The target was an RNA polymerase sigma-70 region 4 domain-containing protein from Oscillatoriales, possibly just one domain of it.

Target sequence: MAVLNLQYLIDIQEGLGFAEQLVFSNTGQSLSDIQRAVLQKSWQGQRKTYDHIAQELGYSASYIKQTVAPKLWKLFSEALGEKVSKTNFRSVLERRQVNQE

Starting binder sequence: MKELEKLAKSIGKVAGELNEILEPLDDLYEEVDRIDKEKGIDLTFEKAVVQSTFNFIDTPNRQVYFMLGKVERKIAKAKAKEEALKKLGLL

Co-folded model of the target and the binder:
């Protein structure tokens, strides 16, 4: 069994700051408060569903799933020129941080 | 140099294809979790299997993305060296 131990754990606040900086640098836009909250909840080590995120933030699951999250990932995708989604955003951001070194 | 660029494209293709598998697994987890909570049907085992399957694919794919970044950095360093040599008239 190969255990992949290439650990460059980003503190969640440092990772959020990096992500916001990338979006702003490439688009001139800042994340809205709800977009930032969804990103933060999606970043946590234990994967949260959109239903859980919506419940914790006090919004309908439909609003998070159909409006907020798609716009959030589209903004990152446009800012970075590659597909970004709930399932890959951490990997994309971590890869980009490595490239700046 | 062309070889590293081809390698980066191949790695990116693999990372992308694995993520295409991860997306329906994430959707499945959300559906199983919803049924468990809303219908009161105990799906603890099913949730664990979906979560484990997702994690066993996702964890190595994060390393694939990391490897892509390292290859991209090697490409960038090689281009900077080539540019420096051209400025000195050595290429």

All structures and effects on binding described here were computed predictions, not measurements.

The first design substituted F66Y in the binder's second helix, where the phenylalanine rested against target Y8 and V98. With this substitution, binding was predicted to hold steady. The tyrosine kept the same neighbours, so its hydroxyl apparently added little. The starting binder remained the template, the best design so far and the basis for the next.

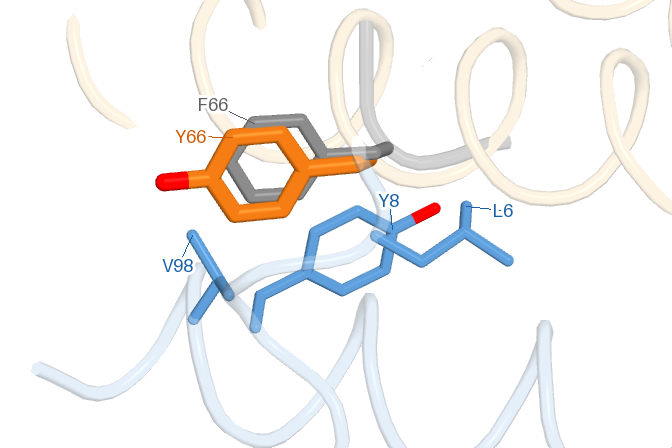
F66Y near target L6, Y8 and V98, with the old side chain gray, the new one orange and target residues blue. These views use one predicted model apiece and draw its polar contacts as dashes; only those that persist from model to model count as bonds in the text.

Next came Y65F with F66T. Binder Y65 had hydrogen-bonded to target N88 and leaned on S91, while F66 lay against Y8 and V98. The pair likely disfavored complex formation. F65 reached target S91 and R95 but lacked the bonding hydroxyl, and T66 only grazed E94 and V98. Hydrogen bonds from the first helix to target S85 and T87 also disappeared. Either substitution could have been responsible, and neither was kept.

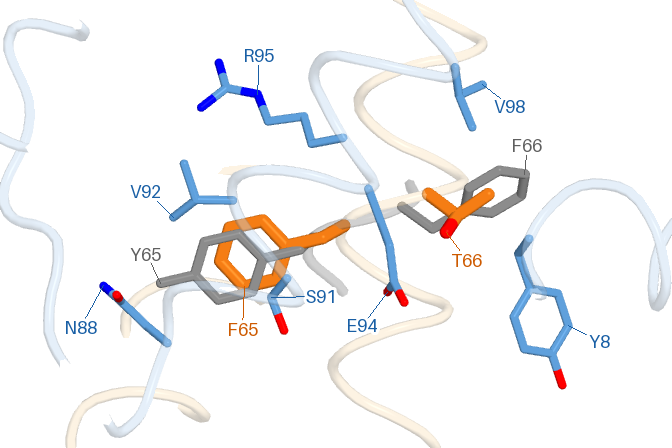
Y65F and F66T with target Y8, N88, S91, V92, E94, R95 and V98.

R62K changed a second-helix arginine that formed a salt bridge with target E94 but also sat near the positive R90. It yielded a binder predicted to be tighter than the template. The lysine merely brushed target S91, giving up the salt bridge. Easing repulsion from R90 may have helped, although the contacts offered no firm explanation. R62K was carried forward.

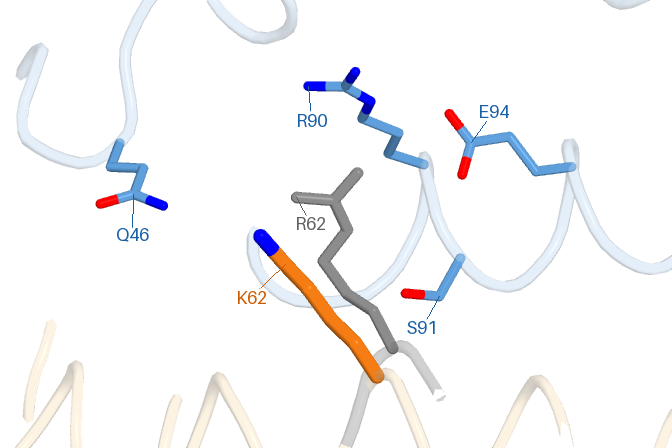
R62K with target Q46, R90, S91 and E94.

N19D and E72M were tried together. In the first helix, binder N19 had hydrogen-bonded to target S85 and T87 and touched N88; in the second, E72 had paired with target R95 and hydrogen-bonded to N99. The design came out far behind the template in predicted binding, with no reliable placement on the target. Aspartate lacks the amide's hydrogen-bond donor and methionine cannot form a salt bridge, so either loss could have mattered.

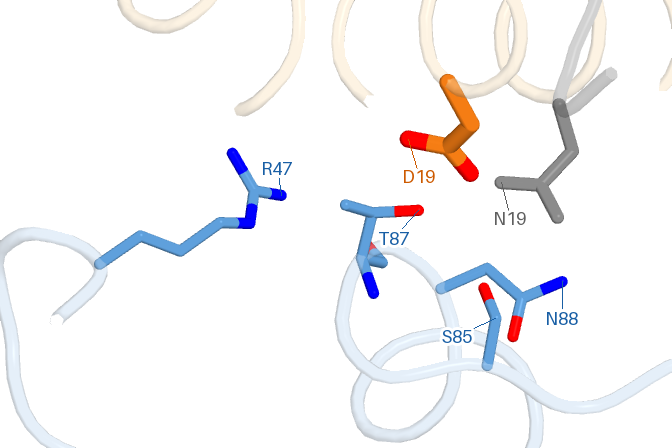
N19D with target R47, S85, T87 and N88.

D58Y and K70M both fell in the second helix, where D58 just reached target T87 and K70 had no lasting contact. Introducing them gave tighter predicted binding. Y58 lightly touched target T87, R90 and S91, and M70 still made no stable contact. So small a change in contacts did not explain the gain or show which substitution supplied it. Both entered the template.

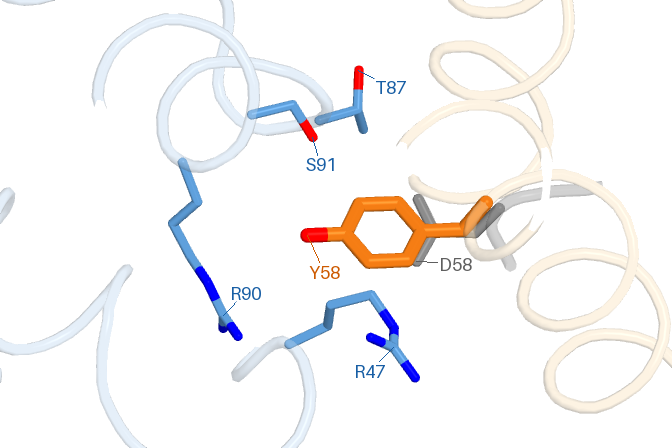
D58Y with target R47, T87, R90 and S91.

The next design combined L68G and G69I. Binder L68 had packed against target R95, and G69 lay at the fringe of R95 and N99. These substitutions likely disfavored complex formation, and strongly. I69 packed against target R95 and V98, but G68 lost contact and binder Y65 came away from target N88. Glycine may have loosened the helix, or the branched isoleucine may have wedged the surfaces apart. The template stood.

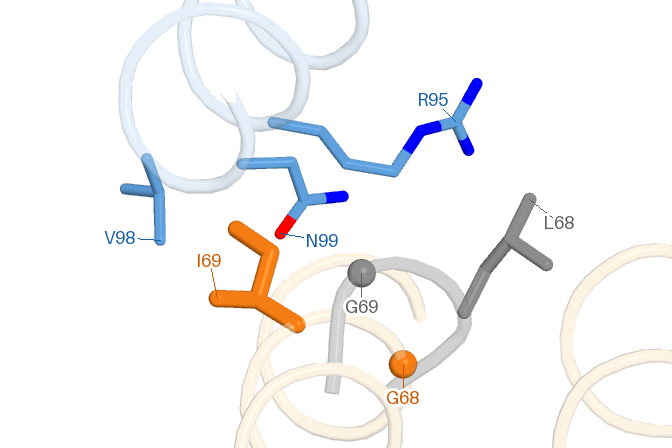
L68G and G69I with target R95, V98 and N99.

G16Q was paired with the reversion K62R. Binder G16, in the first helix, had no persistent contact, and K62 in this template sat near target R90. The result was a binder of about the same predicted strength. Q16 skimmed target E82, K83 and N88, while R62 regained its bridge to E94, still close to R90. The earlier advantage of lysine thus either depended on context or was offset by Q16. Neither substitution was adopted.

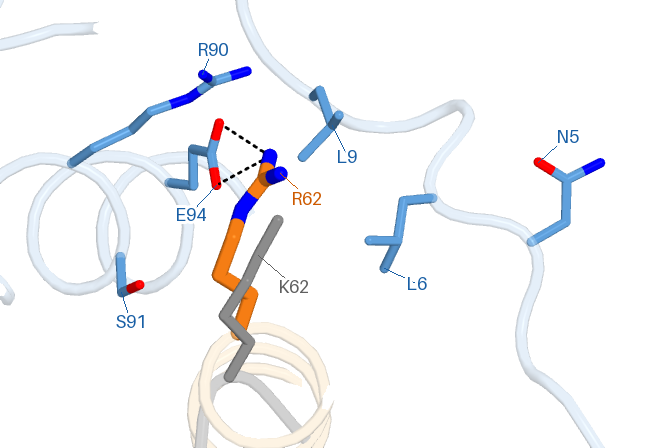
K62R with target N5, L6, L9, R90, S91 and E94.

N19R and L22F changed neighbouring turns of the first helix. N19 had hydrogen-bonded to target S85 and T87 and packed against T87 and N88, and L22 had also rested on T87. This design fell far behind the template in the prediction, and no dependable bound arrangement emerged. Both replacements were bulkier and may have crowded the loop, and arginine brought positive charge toward a region already rich in it.

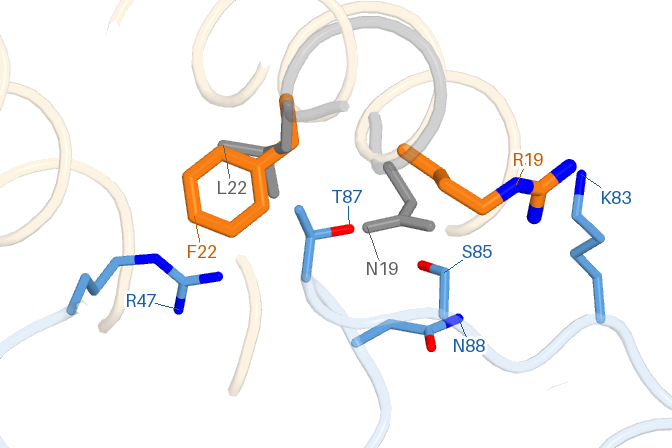
N19R and L22F with target R47, K83, S85, T87 and N88.

E23R came with L68A. Binder E23, in the first helix, had formed a salt bridge with target K83, hydrogen-bonded to S85 and touched T87, while L68 lay against R95. Together they gave looser predicted binding. R23 retained only packing against S85. A68 still reached R95, but binder E72 lost its hydrogen bond to target N99. Reversing the charge beside K83 was a plausible cause, though the smaller alanine may have contributed. Both were dropped.

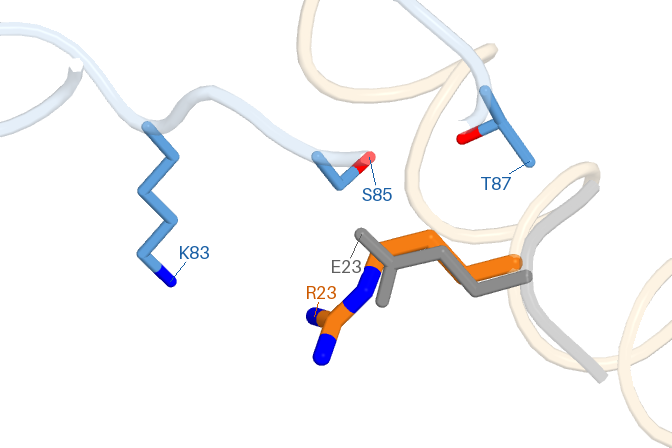
E23R with target K83, S85 and T87.

N61M and A78E replaced second-helix residues that had no regular contact with the target. They likely favored complex formation. M61 now packed against target N88, E78 stayed out of contact, and binder D26 picked up a salt bridge with target R47. The flexible methionine may have filled space beside the loop, although an indirect effect of E78 could not be excluded. This design became the template.

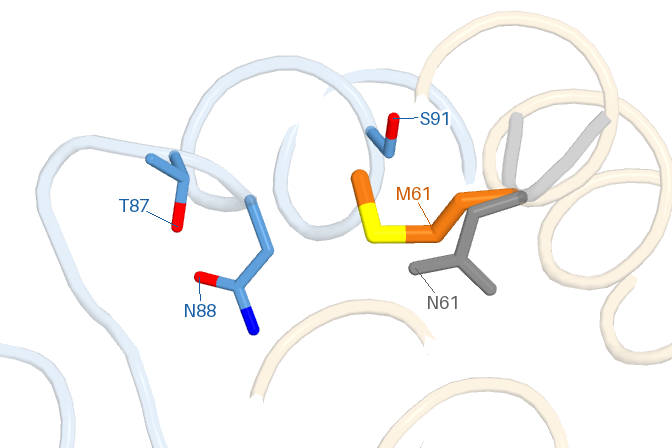
N61M with target T87, N88 and S91.

Y65H replaced the binder tyrosine that hydrogen-bonded to target N88 and packed against N88, S91 and V92. It yielded a binder predicted to be equivalent to the template. Histidine kept the packing on S91 and V92 and hydrogen-bonded to R95 instead of N88. A ring with a polar group seemed sufficient, even with a different partner. The tyrosine was retained.

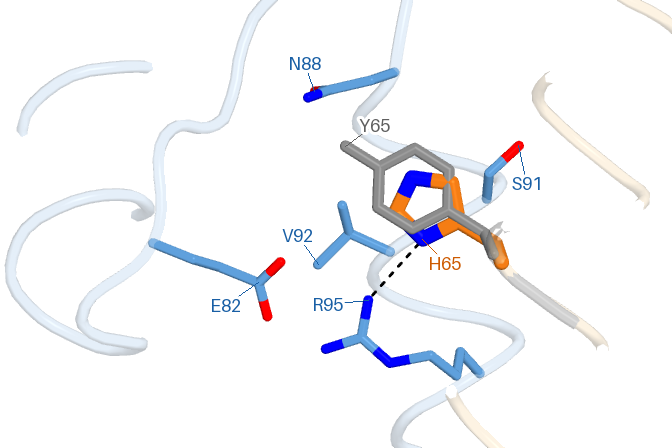
Y65H with target E82, N88, S91, V92 and R95.

E23M removed the binder carboxylate that engaged target K83 and S85. In the prediction it came out level with the template. Methionine packed against both residues, and binder E20 took over the salt bridge to K83. That compensation probably made the charge at position 23 dispensable, but with no gain the template kept E23.

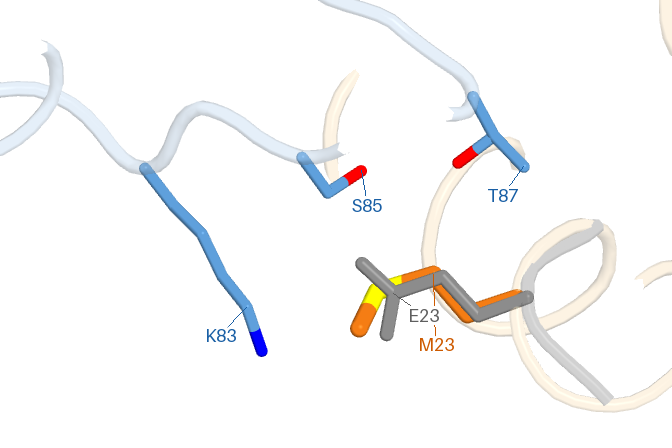
E23M with target K83, S85 and T87.

F56M and E72N followed, both in the second helix. F56 made no sustained target contact, whereas E72 packed and paired with target R95 and hydrogen-bonded to N99. With these introduced, predicted binding was looser. M56 stayed clear of the target, and the shorter, neutral N72 only just reached N99. Losing the R95 salt bridge was the simplest explanation, though M56 could have altered the binder's own packing. Neither was kept.

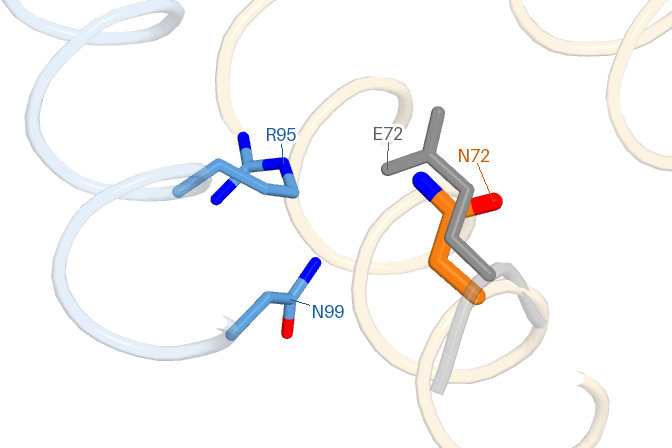
E72N with target R95 and N99.

L22G and M61Y changed the binder residues resting on target T87 and N88, respectively. The combination likely disfavored complex formation by a wide margin. G22 scarcely reached T87, Y61 packed against both T87 and N88, and binder E30 lost its salt bridge to target K65. The ring's added contact evidently fell short: glycine may have left a cavity and weakened the helix, or tyrosine may have been too rigid here. The template was unchanged.

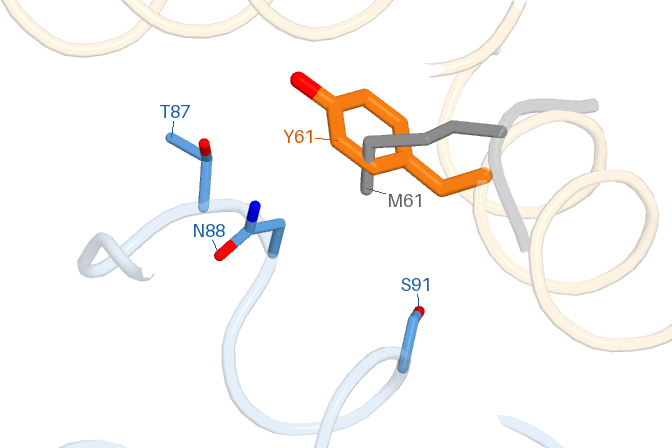
M61Y with target T87, N88 and S91.

F66H revisited a binder ring that by now packed against target L6. It yielded a binder of essentially unchanged predicted affinity. Histidine left L6 and made only glancing contact with target E94. As with tyrosine earlier, the exchange mattered little, suggesting that this hydrophobic contact was peripheral. F66 stayed.

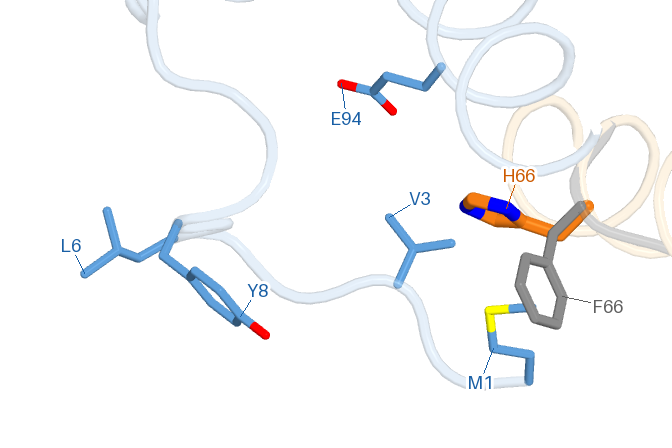
F66H with target M1, V3, L6, Y8 and E94.

G69N was combined with E72Y. Binder G69 lay just within reach of target R95 and N99, the same residues that E72 held through its salt bridge and hydrogen bond. The design was predicted to trail the template by a long way, and it could not be placed on the target with confidence. Loss of the acid, crowding at position 69, or both would fit the earlier designs at these positions. Both substitutions were discarded.

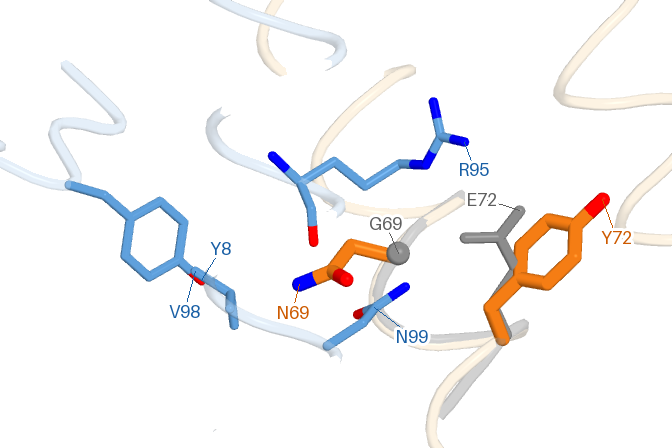
G69N and E72Y, laid onto the earlier design's pose, with target Y8, R95, V98 and N99.

E23P and R73A altered one residue in each helix. E23 had engaged target K83 and S85, and R73 had lain along target V98 and N99. Introducing them gave much looser predicted binding. P23 barely met T87, A73 barely met N99, and binder D26 and E30 lost their packing on target T87 and Y50. Since methionine had been tolerated at 23, distortion of the helix by proline seemed likelier than loss of charge, though truncating R73 may also have been costly.

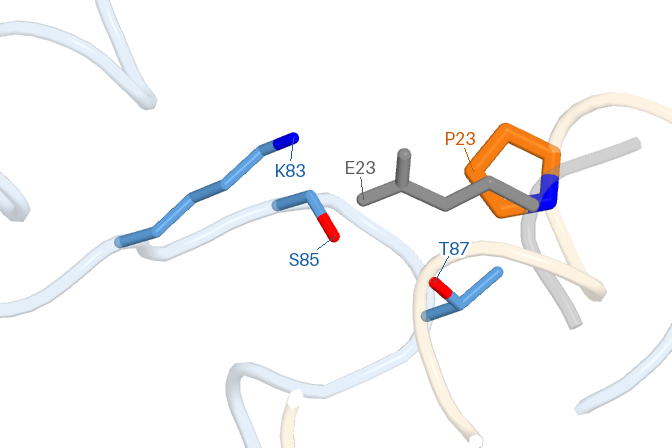
E23P with target K83, S85 and T87.

The best design overall carried D58Y, N61M, R62K, K70M and A78E. It had a confidently modelled interface and was predicted to bind far better than the starting binder.

Final binder sequence: MKELEKLAKSIGKVAGELNEILEPLDDLYEEVDRIDKEKGIDLTFEKAVVQSTFNFIYTPMKQVYFMLGMVERKIAKEKAKEEALKKLGLL

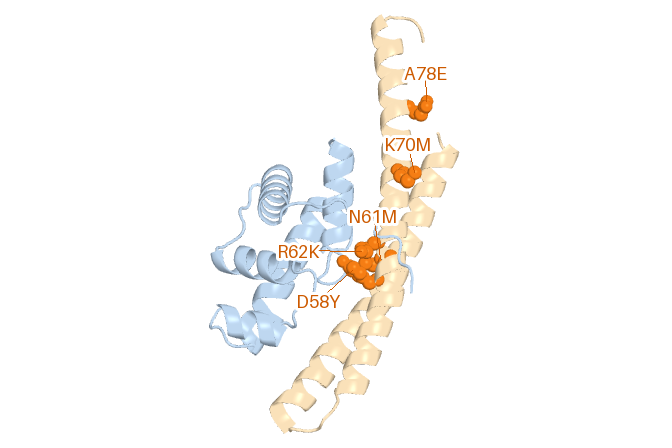
The final complex, with the target pale blue, the binder pale orange and side chains that differ from the start as orange spheres.

Overall, the predictions favored a binder that enclosed the target's S85 to N88 loop with a small hydrogen-bonding amide at 19, flexible hydrophobic side chains at 22 and 61, and a polar ring, tyrosine or histidine, at 65. They also favored acids facing the target's basic residues, above all binder E72 against R95, supported by L68 and R73 packing along that target helix. Binder D26 paired with target R47 and K86, E30 with K65, and Y29 and F54 packed against T49 and R47, though none of these binder positions was varied.

Position 23 accepted glutamate or methionine, and 66 accepted each aromatic ring tried. Lysine was favored at 62, with some doubt, and the gains involving Y58, M70 and E78 were not traced to individual residues. The predictions argued against replacing N19 or E72, enlarging G69, putting glycine at 22 or 68, and putting proline or arginine at 23, although each of these warnings came from designs with paired substitutions.